# Shaping a minibinder against RsfS

The target is ribosomal silencing factor RsfS from a Flavobacteriales bacterium: MKINKVLKTSEILSSIIIKGMQEVKAKEIVSLDLRNIEVSICDFFIVCHSTSNTHSSAIAESVIEETLLSFKEKPWQKEGLTNGDWILLDYGNVVVHIFQKEIRDYYKIEKLWGDANIEVIKETG

The starting design is a three-helix minibinder of 72 residues: LEGLSPKQAIHYLGSIGMNPNISEEERKELVKLTEEALKEYEKIIAEETDKDLKAFRKSRLKQYKAVLEKIK

The binder's first helix lies across target strand residues Glu79, Trp86 and Leu88, reaching a hydrophobic patch around Tyr107, Leu112 and Trp113. Its third helix covers the target's Trp76, Gln77 and Asp90 and a loop carrying Val39 and Ile41.

All structures and binding effects here are predicted rather than measured. Each variant is made from, and compared with, the best design so far, called the incumbent.

## The central strands

K7V/R60Q is a far better predicted binder and becomes the incumbent. In helix 1, Lys7 forms a salt bridge with target Glu79; valine gives that up and rests against Glu79 and Leu88. In helix 3, glutamine replaces Arg60's salt bridge to target Asp90 with a hydrogen bond and releases target Ile41 and Gly92. A compact hydrophobe may suit the surface beside Leu88, but either change could be responsible.

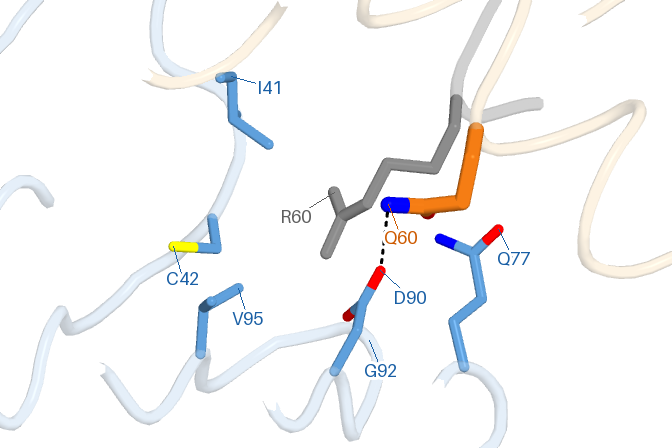
R60Q near target Ile41, Asp90 and Gly92, with the old side chain gray, the new one orange and target residues blue. Only one of the repeated predictions is pictured each time, with dashes for its possible hydrogen bonds; the text goes by what most predictions agree on, which may be fewer bonds.

With V7L/Y12F, the modelled interface deteriorates sharply. The incumbent's Val7 touches target Glu79 and Leu88, and its Tyr12 meets target Trp86, Tyr107 and Ile109. The variant cannot be placed reliably on the target, so the effects of leucine's shape and the missing hydroxyl remain unresolved.

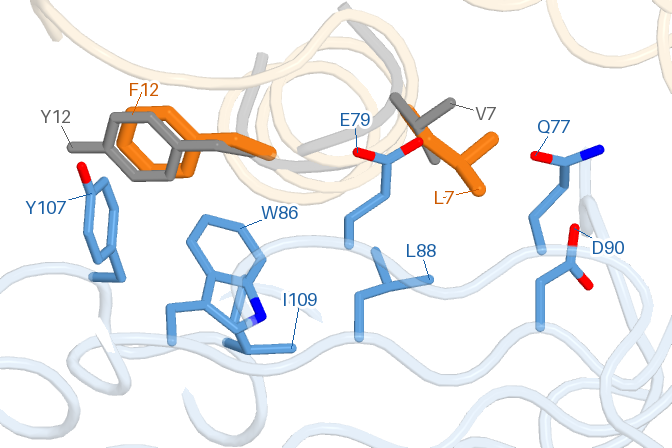
V7L and Y12F among target Glu79, Trp86, Leu88 and Tyr107.

D52E/R57L is disfavored by the calculation. In helix 3, Glu52 only grazes target Trp76, which aspartate lies against, and Leu57 touches target Gln77 but cannot supply arginine's hydrogen bond. Binder Tyr64 also loses a hydrogen bond to Gln77, suggesting a cost to depriving that amide of polar partners.

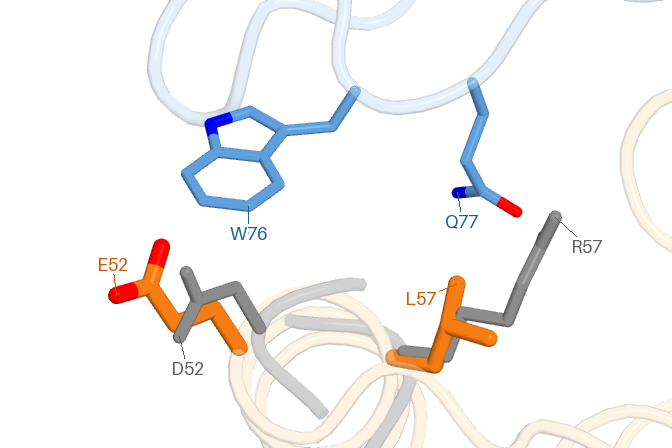
D52E and R57L beside target Trp76 and Gln77.

V7A/Y41K is expected to be a much weaker binder. Alanine offers target Leu88 less surface than valine, while lysine replaces the helix 2 tyrosine that hydrogen-bonds to target Gln77. Either loss could matter, but there is no dependable model of the complex to consult.

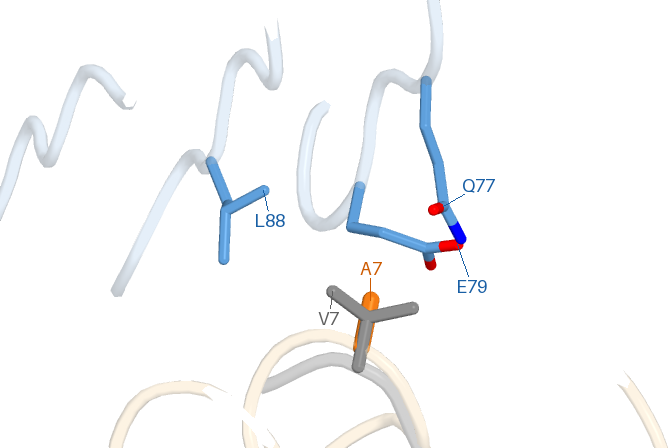
V7A near target Gln77, Glu79 and Leu88.

## The Leu112 patch

I16S/A66G is a poorer predicted binder. Binder residue 16 only brushes target Leu112 before and after, and residue 66 loses a marginal touch on target Val39. These contacts explain little; serine and glycine may instead make their helices less stable.

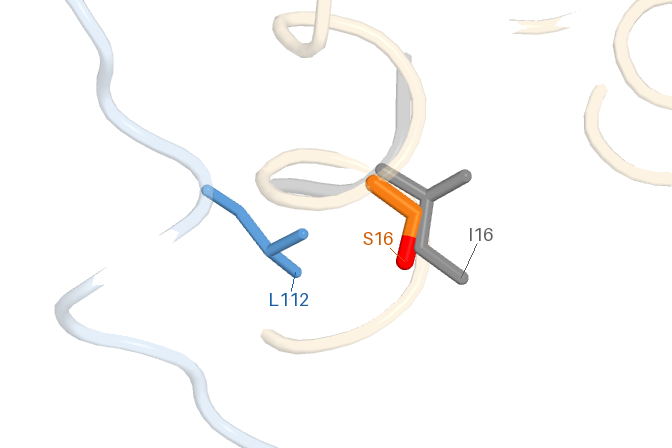
I16S beside target Leu112.

The calculation strongly disfavors V7Q/S15I. The incumbent's Ser15 sits against target Leu112 and hydrogen-bonds to Trp113, a bond the bulkier isoleucine side chain cannot make. Glutamine meanwhile makes binder position 7 longer and polar. No trustworthy arrangement of the two proteins emerges, so both explanations are tentative.

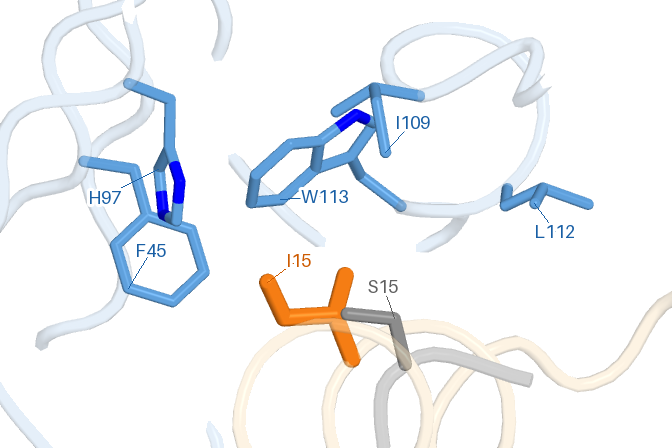
S15I among target Ile109, Leu112 and Trp113.

## Around the Val39 and Ile41 loop

With Q63K/K70F, the modelled interface improves, and both helix 3 changes carry forward. Binder residue 63 trades a faint contact with target Ser40 for faint ones with Ile41, Gly92 and Asn93. Phe70 meets target Val39 as lysine does, and binder Tyr12 gains contact with target Leu112. An aromatic ring may be a better partner for the nonpolar valine, though its effect is not isolated.

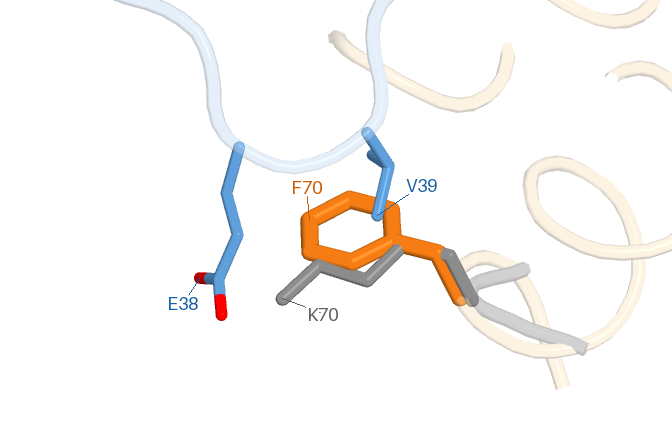
K70F beside target Glu38 and Val39.

E2P/G14L is favored by the calculation and becomes the incumbent. Binder loop residue 2 has no lasting target contact in either form, while Leu14 just reaches target Ile41, where glycine makes no steady contact. Binder Lys63 and Val67 settle against target Ile41 and Val39, respectively. The benefit may be indirect, with leucine steadying helix 1 or proline stiffening the loop.

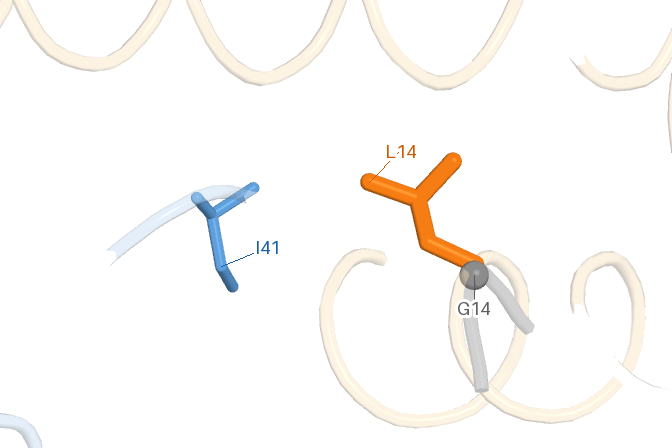
G14L near target Ile41.

H11V/Y12V leaves predicted binding about the same, so the incumbent stays. Binder Val11 keeps histidine's contacts with target Ile41 and Leu88 but loses Val95 and His97. Val12 keeps tyrosine's contacts with target Trp86, Tyr107 and Ile109 but loses Leu112. Smaller hydrophobes apparently cover enough of this surface, making the missing hydroxyl alone an unlikely explanation for V7L/Y12F.

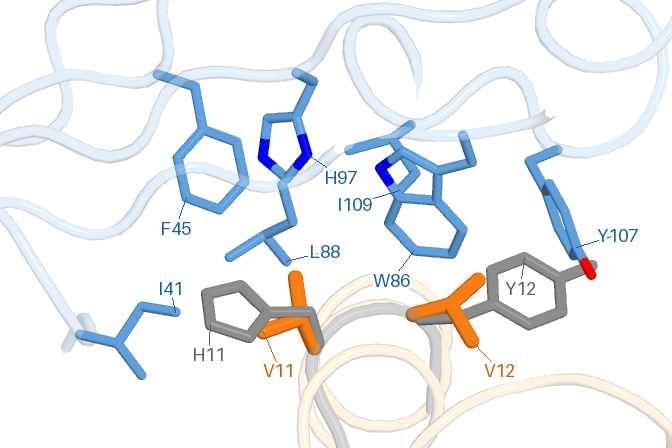
H11V and Y12V among target Ile41, Trp86, Leu88 and Tyr107.

## From Trp76 across to Ile41

L53T/Y64H is expected to be a weaker binder. Threonine at binder position 53 retains little of leucine's contact with target Trp76. His64 still meets target Ile41 but lacks tyrosine's hydrogen bond to Gln77. As with D52E/R57L, a looser hold on Trp76 and Gln77 is a plausible cause.

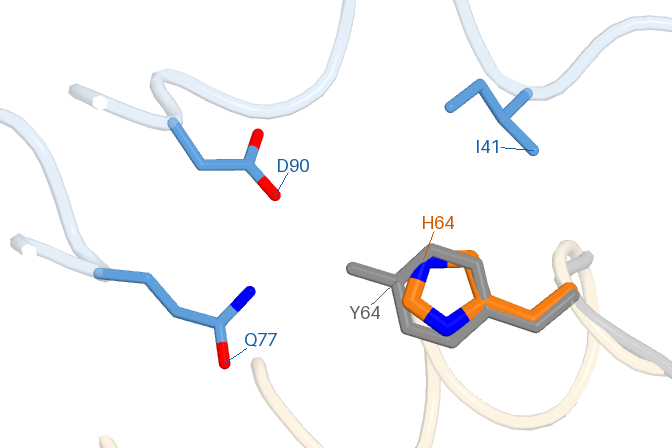
Y64H near target Ile41, Gln77 and Asp90.

The calculation rates F56Y/Y64W about level with the incumbent, which stays. Binder Tyr56 adds hydrogen bonds to target Asp90 and the Gly92 backbone but loses phenylalanine's contact with Tyr91, and binder Gln60 lets go of Asp90. Trp64 stays against target Ile41 without tyrosine's bond to Gln77. Gains and losses may cancel.

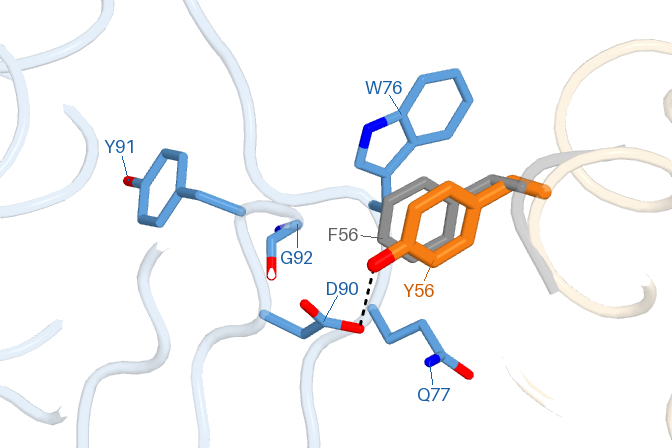
F56Y among target Trp76, Asp90, Tyr91 and Gly92.

I16Q/Q60R is a comparable predicted binder and is not kept. Binder Gln16 engages target Leu112 more fully than isoleucine. Arg60 replaces glutamine's hydrogen bond with the original salt bridge to target Asp90 and bonds again to the Ile41 and Gly92 backbones. Its return at no evident cost hints that K7V drives the earlier large gain, although other residues now differ too.

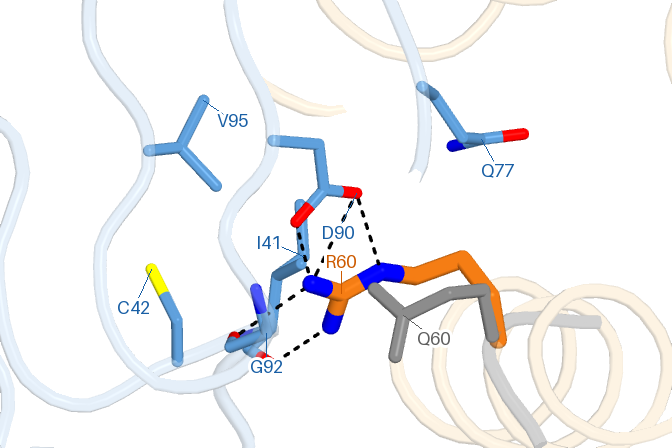
Q60R near target Ile41, Asp90 and Gly92.

With L14Q/K63L, the modelled interface deteriorates. Binder residue 14 still skims target Ile41, and residue 63 still rests against it. The changes remove a hydrophobe from helix 1 and a charge from helix 3, but the contacts do not explain the result.

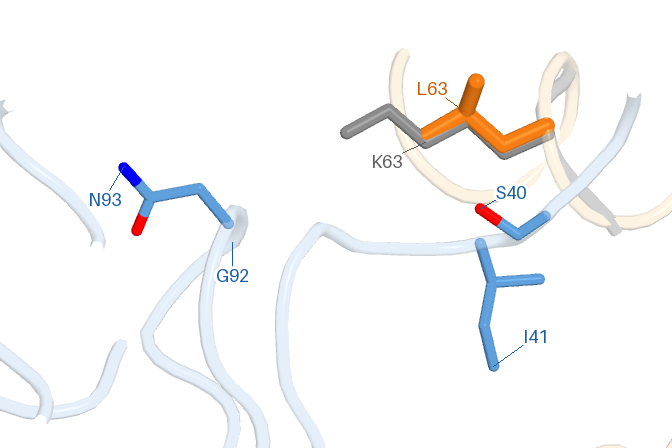
K63L near target Ser40, Ile41, Gly92 and Asn93.

## Along Trp76, Gln77 and Glu79

V7I/F56Y makes little difference to predicted binding and is set aside. Binder Ile7 keeps valine's contacts with target Glu79 and Leu88 and adds Gln77. Tyr56 again bonds to target Asp90 and the Gly92 backbone as binder Gln60 loses its bond. Isoleucine branches at the beta carbon like valine, which may explain why it is tolerated.

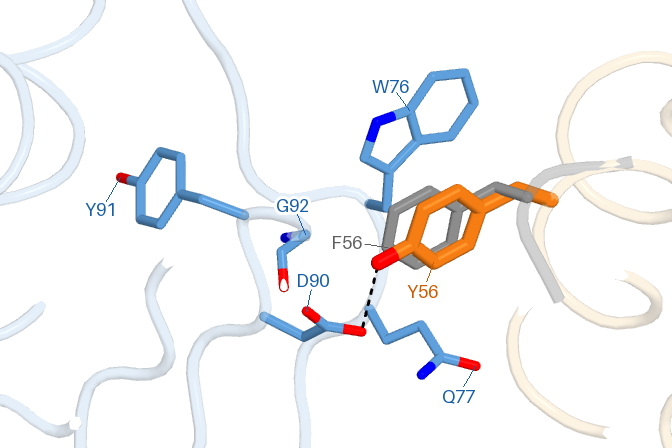
F56Y beside target Trp76, Gln77, Asp90 and Gly92.

L53R/A66K is neither favored nor disfavored by the calculation, and the incumbent stays. Binder Arg53 preserves leucine's contact with target Trp76 and adds a hydrogen bond to its backbone, but approaches the like charge of target Lys74, perhaps offsetting the gain. Binder Lys66, like alanine, hardly reaches target Val39.

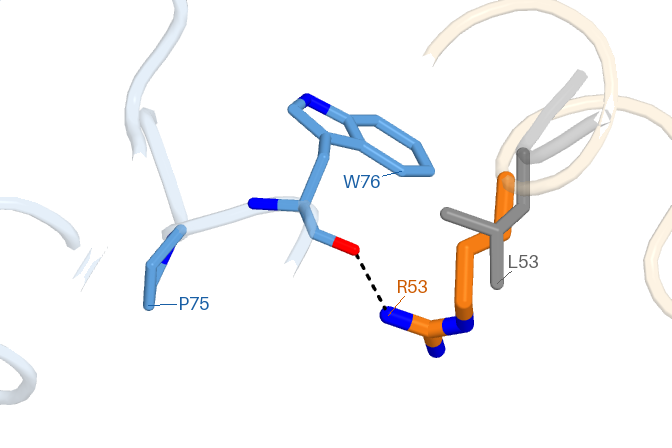
L53R beside target Pro75 and Trp76.

S5R/F70Y is expected to bind about as well as the incumbent and is not adopted. In the binder loop before helix 1, Arg5 lies against target Glu79 without serine's hydrogen bond, while the backbones of binder Val7 and Gln8 gain bonds to that glutamate. Tyr70 meets target Val39 as phenylalanine does, with no evident role for its hydroxyl.

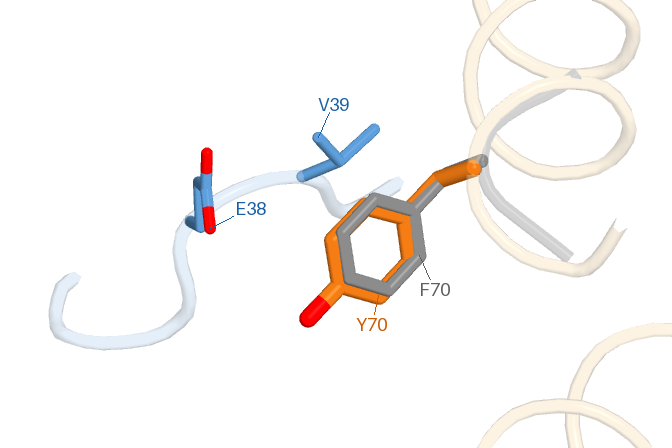
F70Y beside target Glu38 and Val39.

## The whole interface

The best design combines K7V/R60Q, Q63K/K70F and E2P/G14L. It is a far better predicted binder than the start, with a confidently modelled interface.

Its sequence is: LPGLSPVQAIHYLLSIGMNPNISEEERKELVKLTEEALKEYEKIIAEETDKDLKAFRKSQLKKYKAVLEFIK

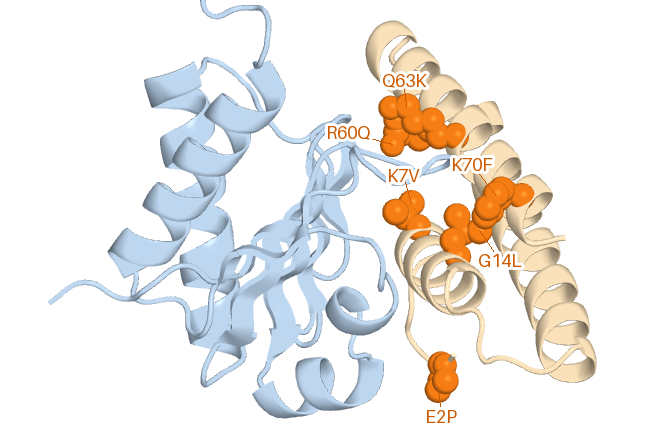
The final complex, with the target pale blue, the binder pale orange and side chains that differ from the start as orange spheres.

Because changes come in pairs, preferences at single positions are inferences. On helix 1, the predictions favor valine or isoleucine at position 7, against target Glu79 and Leu88. Positions 11 and 12 cover the surface around target Leu88 and Trp86, either as histidine and tyrosine or as two valines. The favored design has leucine at 14 and a small hydrogen-bonding serine at 15, facing target Trp113.

On the other helices, the predictions favor hydrogen-bonding side chains at binder positions 41, 57 and 64 around target Gln77, and a residue at 53 long enough to cover target Trp76. Phenylalanine or tyrosine at 56 and glutamine or arginine at 60 suit the area around target Asp90. Lysine at 63 with an aromatic ring at 70 suits the target's Val39 and Ile41 loop.

The predictions argue against loosening contact with target Trp76 and Gln77 together, and against the helix-weakening pair I16S/A66G. Leucine, alanine and glutamine at binder position 7 call for caution, though their partner changes may bear some or all of the blame. Extra hydrogen bonds or salt bridges do not by themselves ensure a better predicted binder.